# Mutating a minibinder against a Lacticaseibacillus HEPN domain

The target is a HEPN domain-containing protein from Lacticaseibacillus.

Target sequence: MDDVEAQAQAERTAWLLERTQQQAQRAQRYPDQLFWRACANFVRQQDHALTMARGEVDGRTWDHEQW

Starting binder: SLKMASVIIDENGYVVAAILIQDGDKVTVIFLSKDEDGSIYAYAFTYDIDDFDDDDSDEEIRNKAAAEAIMEVLKEYQ

This is the structural model for those sequences.
């Protein structure tokens, strides 16, 4: 895993979450609030998918360590 | 093919979605919003995988494309 790429991913995600959540809080119309909530969820899903694809746990799951 | 979707549908019939599709060398990000009067609004952004770094995996490209598309929608609210 390239630490530079992981840091870039984290900074990108943090910036996007901050901005989408701000739009959700500032939105005056309910459909706009829902829209920005969906965007924030989308950002989280993409961040999770990339983290998993980088193979952070190969052959073991973190769930085994937490049981 | 569909790679990712975030969808909210509420009891009043509002629908919002953010969707990522990849077919061949195209990644498309789609945002949908259905208003209370039934009007549908959509944004679609298509990116070519060849425009990204040769070292980027497909997952990295999808992540960067999703980010770019969100930033484009945010510009409309600035």

All structures and binding effects described here are predicted by computation, and none has been measured.

## The sheet and its surroundings

What happens when the binder takes p.Leu20Ile and p.Glu59Ile together? The result is a large predicted loss. Position 20, on the second strand, still rests against the target's Phe42, while Ile59, on the helix, adds target Ala49 to the glutamate's contacts with Leu50 and Ala53. On the binder's first strand, however, Ala5 and Ser6 lose backbone hydrogen bonds to target Gln45 and Ala38, although Ser6 forms a new bond to Gln45. This design cannot separate the two mutations.

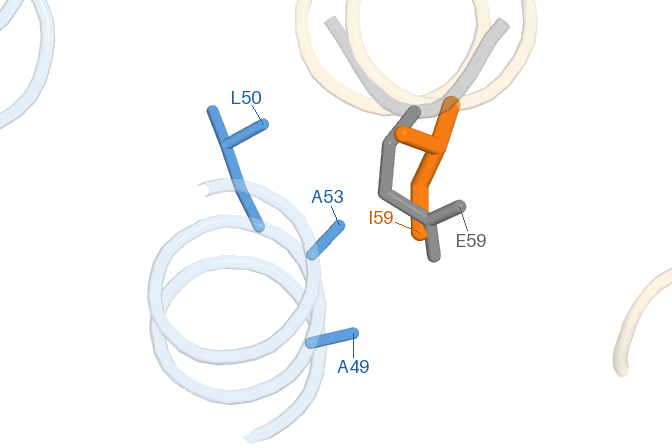
The p.Glu59Ile site beside target Ala49, Leu50 and Ala53, with the old side chain in gray, the new one in orange and target residues in blue. Throughout, dashed lines are the polar contacts of just the one model drawn; only those that persist from model to model count as bonds in the text.

How does the binder fare with p.Asp10Pro and p.Glu36Gln? It suffers a large predicted loss and has no reliable placement on the target. In the parent, first-strand Asp10 hydrogen-bonds to target Tyr30, and loop residue Glu36 forms a salt bridge with target Arg29. Proline cannot make that side-chain bond and glutamine lacks the charge, so either could contribute.

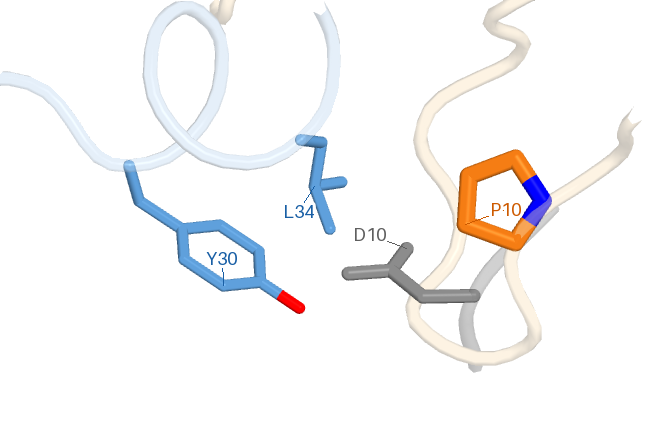
The p.Asp10Pro site, overlaid on the parent's pose, near target Tyr30 and Leu34.

What does p.Leu20Val do alone? It too brings a large predicted loss. Valine still touches target Phe42, but the same first-strand backbone bonds disappear as in the isoleucine design. Both replacements branch close to the backbone, so leucine's shape may seat the sheet better.

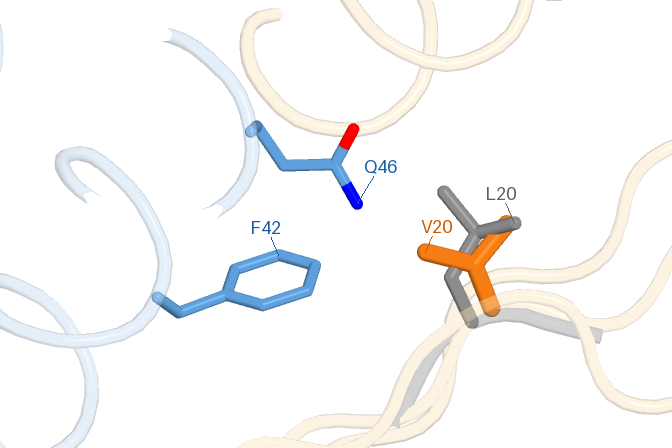
The p.Leu20Val site with target Phe42 and Gln46.

And p.Ala5Asn, on the first strand? The prediction is essentially unchanged. Position 5 bonds to target Gln45 through the backbone, an interaction either residue can support. The starting binder remains the parent.

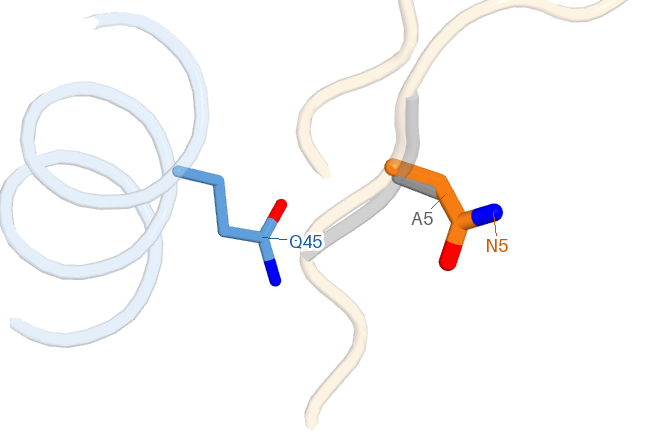
The p.Ala5Asn site next to target Gln45.

## The helix's far end and the first loop

What comes of shortening a helix residue with p.Ile70Val? This gives a predicted gain, and the design becomes the parent. Isoleucine leans on target Leu16, whereas valine also meets Phe42 and Val43. Binder Leu74 picks up target Thr20, and binder Val16 picks up Ala38. Removing one carbon may let the helix settle closer to this hydrophobic surface.

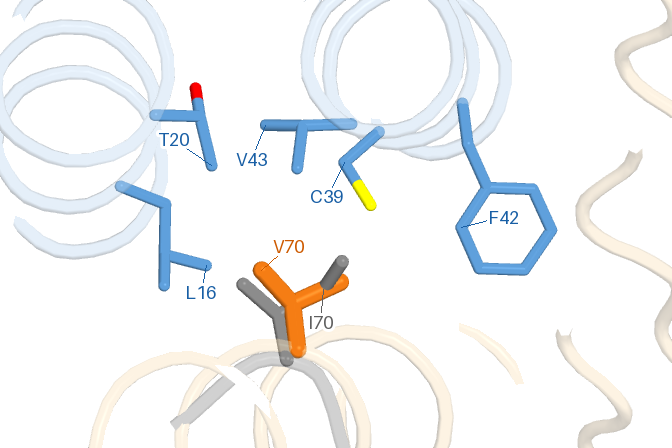
The p.Ile70Val site among target Leu16, Thr20, Cys39, Phe42 and Val43.

What if p.Asn12Gly and p.Tyr77Asn are added? The pair yields a further predicted gain and is carried forward. Binder Asn12, in a loop, has no lasting target contact, and glycine only grazes Tyr30. At the helix's end, Asn77 lies against target Trp36 as the tyrosine did.

The bigger change is along the binder's first strand. Met4 leaves the target, Ser6 makes a backbone bond to Gln45, and Val7 meets Ala38 and Asn41. The strand appears to slide by one residue. A flexible glycine in the adjoining loop could allow that, but neither mutation is tested alone.

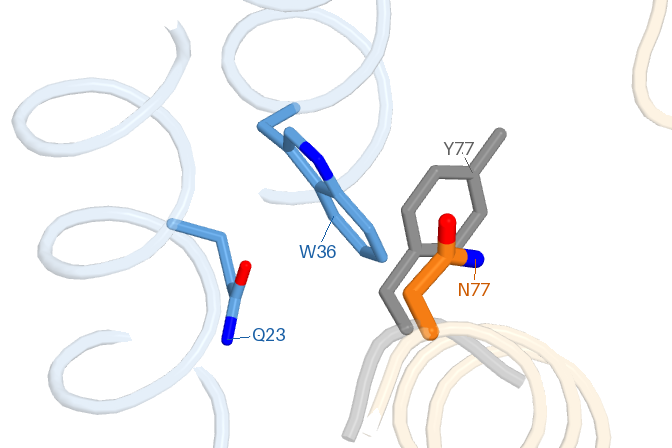
The p.Tyr77Asn site with target Gln23 and Trp36.

## The strands facing the target

How do p.Ala5Asn and p.Ala18Ile affect this parent? Together they make no appreciable predicted difference, and neither is kept. Asn5 hydrogen-bonds to target Gln46, which alanine only brushed. On the second strand, Ile18 reaches beyond target Phe42 to Ala38 and Cys39, while binder Phe31 loses touch with Phe42. The added bulk seems to trade one contact for others.

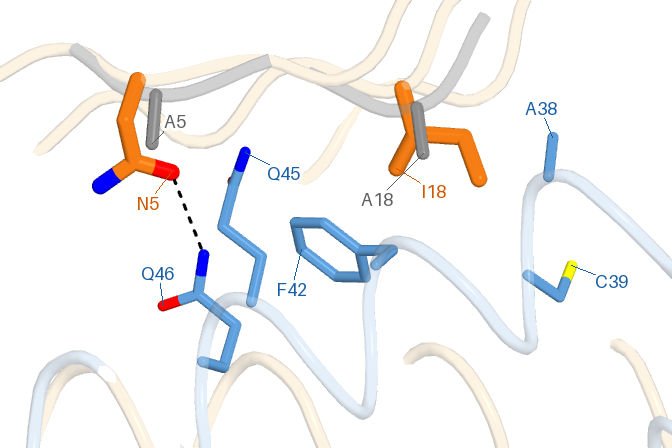
The p.Ala18Ile and p.Ala5Asn sites with target Ala38, Cys39, Phe42, Gln45 and Gln46.

What about p.Ala18Ile paired with p.Leu32Ser? Here the predicted loss is large, and no dependable binding arrangement emerges. The parent's Ala18 sits against target Phe42, while third-strand Leu32 has no consistent target contact. Serine might weaken the binder's own sheet, or isoleucine might crowd the interface.

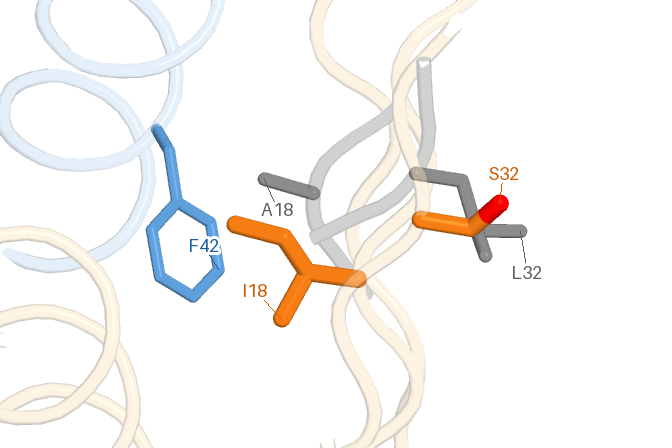
The p.Ala18Ile and p.Leu32Ser design, overlaid on the parent's pose, with target Phe42.

What follows from removing a side chain with p.Ile9Gly? A large predicted loss follows. In this parent, first-strand Ile9 covers target Arg37 and Ala38, and glycine keeps neither contact. Binder Ser6 also loses its backbone bond to Gln45, and Val7 leaves Ala38 and Asn41. Isoleucine favors strand structure far more than glycine does, so it probably supplies both packing and stiffness.

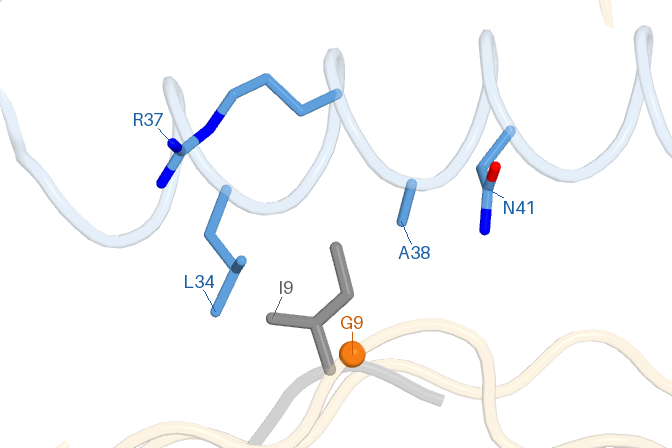
The p.Ile9Gly site near target Leu34, Arg37, Ala38 and Asn41.

How does p.Ala18Ile behave by itself? It produces a large predicted loss. The binder shifts on the target, and both position 18 and binder Phe31 come away from Phe42. Space here appears tight, though the contacts do not explain why the same isoleucine is tolerated alongside Asn5.

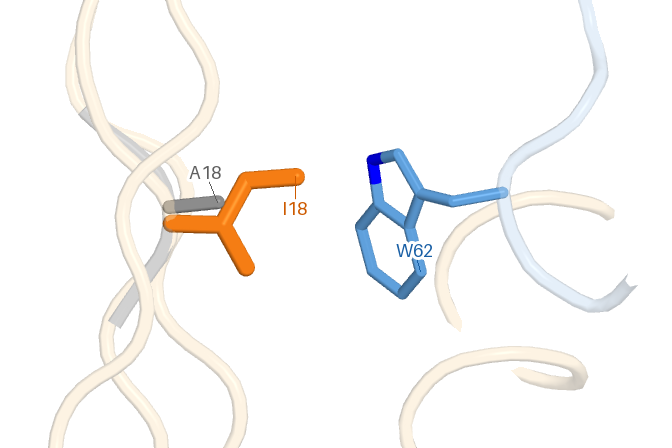
The p.Ala18Ile site, with the parent overlaid on the new pose, and target Trp62.

## The helix face and the Phe42 patch

What do p.Glu68Asp and p.Met71Glu do to the helix? They cause a large predicted loss, leaving the binder without a trustworthy position. Binder Glu68 makes no regular target contact, but Met71 lies against target Trp15. Glutamate puts a charge where a flexible, nonpolar side chain met an aromatic ring, and aspartate may also weaken the helix.

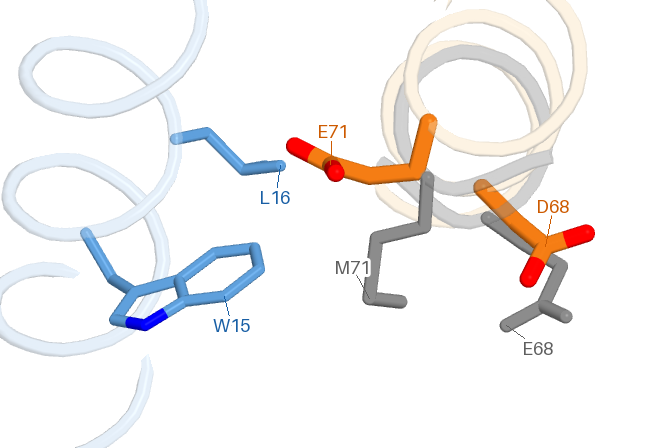
The p.Met71Glu and p.Glu68Asp design, overlaid on the parent's pose, with target Trp15 and Leu16.

What is the effect of p.Asn63Tyr, earlier in the helix? The model gives a large predicted loss and cannot place the binder with confidence. Asn63 hydrogen-bonds to target Arg12 and the backbone of Gln46 while touching Leu50. Its compact amide can both donate and accept bonds, and a bulky tyrosine probably cannot reproduce that geometry.

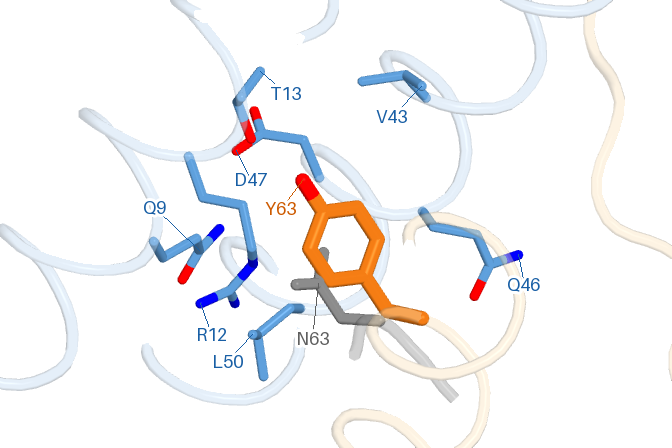
The p.Asn63Tyr site, overlaid on the parent's pose, among target residues including Arg12, Gln46 and Leu50.

How does p.Met71Glu fare without its partner? The predicted loss is again large, with no convincing complex. This mutation is therefore sufficient without the change at position 68, which supports the idea that target Trp15 prefers a nonpolar neighbor.

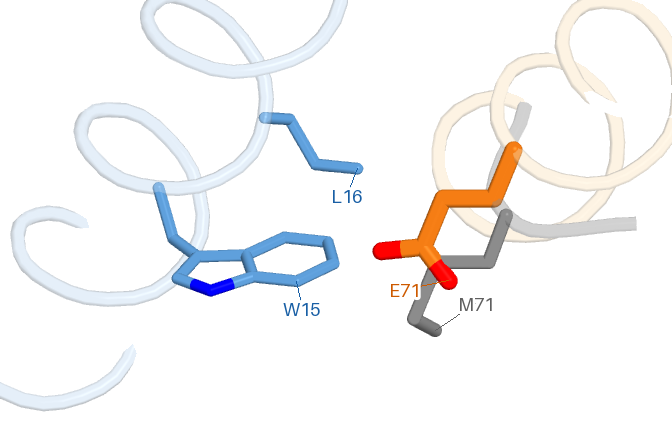
The p.Met71Glu site, overlaid on the parent's pose, beside target Trp15 and Leu16.

What does p.Leu20Val do in the current parent? It gives a predicted loss, though a smaller one than before. Valine keeps its own contact with target Phe42, but binder Val70 loses its hold on that ring. Leucine may help the sheet and helix close around Phe42 together.

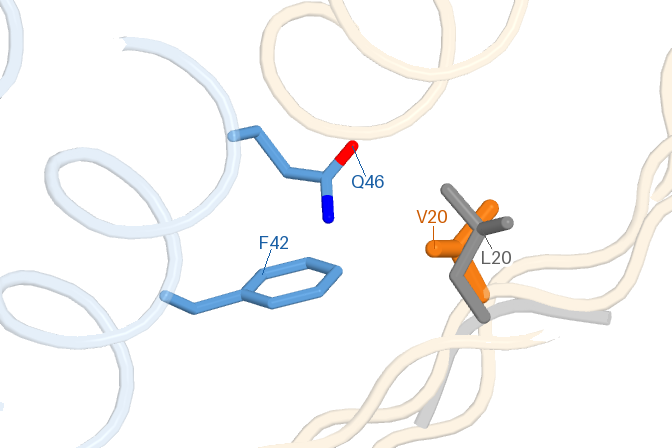
The p.Leu20Val site in this parent, with target Phe42 and Gln46.

What happens with p.Glu60Leu, near the start of the helix? The design shows a large predicted loss, and its position on the target becomes uncertain. Binder Glu60 touches target Leu50 and forms a salt bridge with Arg54, but also sits near the like-charged Glu5. Leucine would remove both the repulsion and the bridge, so the bridge seems to matter more.

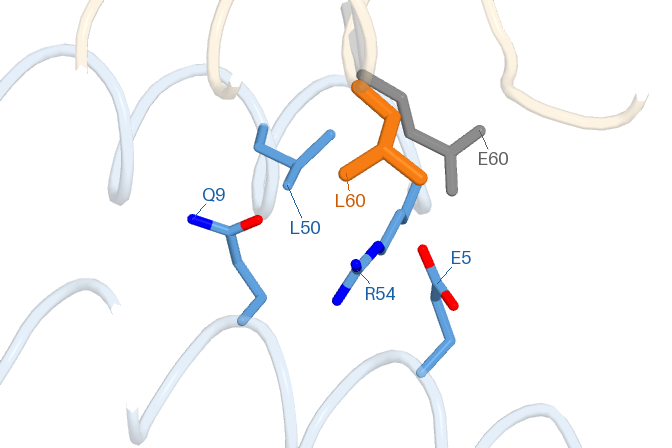
The p.Glu60Leu site, overlaid on the parent's pose, with target Glu5, Gln9, Leu50 and Arg54.

## The interface rim

How do p.Ala5Asn and p.Glu59Ala work together? The prediction stays about level, so the parent is retained. Asn5 again bonds to target Gln46. Binder Glu59 rests on target Ala53, whereas alanine only skims Ala53 and Leu50. Unlike its neighbor Glu60, this glutamate has no salt bridge to the target to lose.

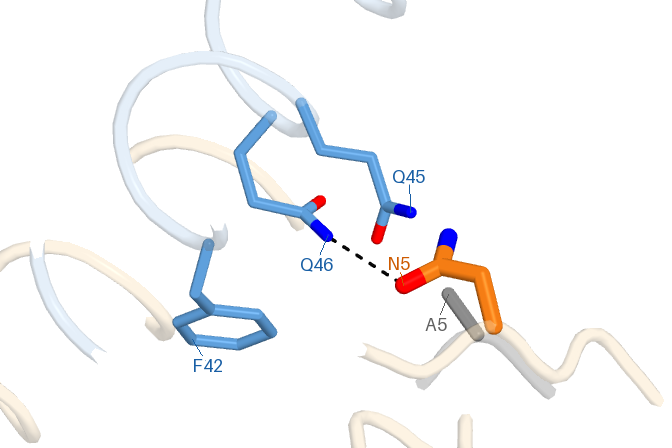
The p.Ala5Asn site in the double mutant, with target Phe42, Gln45 and Gln46.

And p.Ala5Asn alone on this parent? It brings neither a predicted gain nor a loss, and is not kept. The bond to target Gln46 returns and binder Glu11 rests against Tyr30, but binder Val7 loses Gln45. A hydrogen bond at the rim may simply replace one with water.

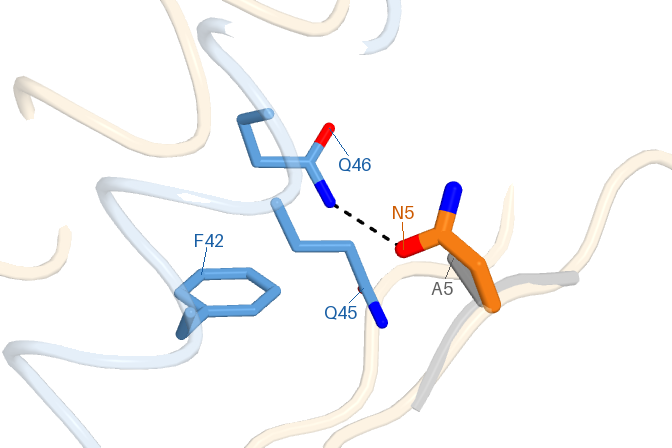
The lone p.Ala5Asn mutation with target Phe42, Gln45 and Gln46.

## What the target wants from a binder

The best design overall carries p.Asn12Gly, p.Ile70Val and p.Tyr77Asn. It shows a predicted gain over the start, with a confidently modelled interface.

Final binder: SLKMASVIIDEGGYVVAAILIQDGDKVTVIFLSKDEDGSIYAYAFTYDIDDFDDDDSDEEIRNKAAAEAVMEVLKENQ

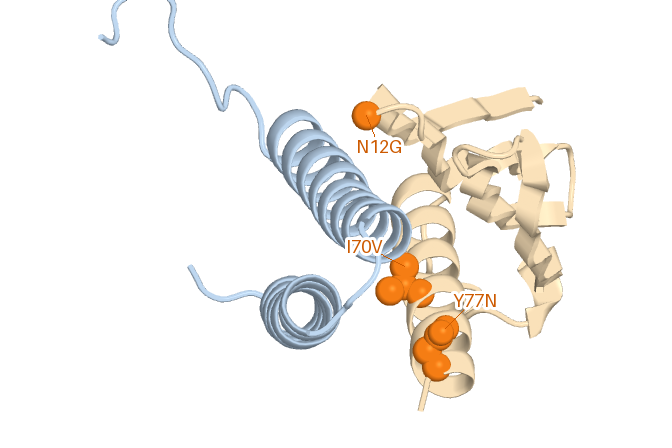
The final complex, with the target in pale blue, the binder in pale orange and the side chains that differ from the start as orange spheres.

The predictions favor a closely fitted hydrophobic surface around target Phe42, formed by binder Val7, Ala18, Leu20, Val29, Phe31, Ala66 and Val70. Size and shape count here: leucine is preferred at 20, valine beats isoleucine at 70, and alanine is the safer choice at 18. Nearby, binder Ile9 covers target Arg37 and Ala38, and nonpolar Met71 covers Trp15.

Among polar contacts, the predictions favor a compact amide at binder position 63 for target Arg12 and the Gln46 backbone, and an acid at 60 for Arg54. Gly12 and Asn77 are supported only as a pair. Position 5 accepts alanine or asparagine, and 59 tolerates alanine, at least alongside Asn5.

The changes they disfavor are glycine at binder position 9, valine at 20, leucine at 60, tyrosine at 63, glutamate at 71, and the combined replacement of Asp10 and Glu36 with proline and glutamine.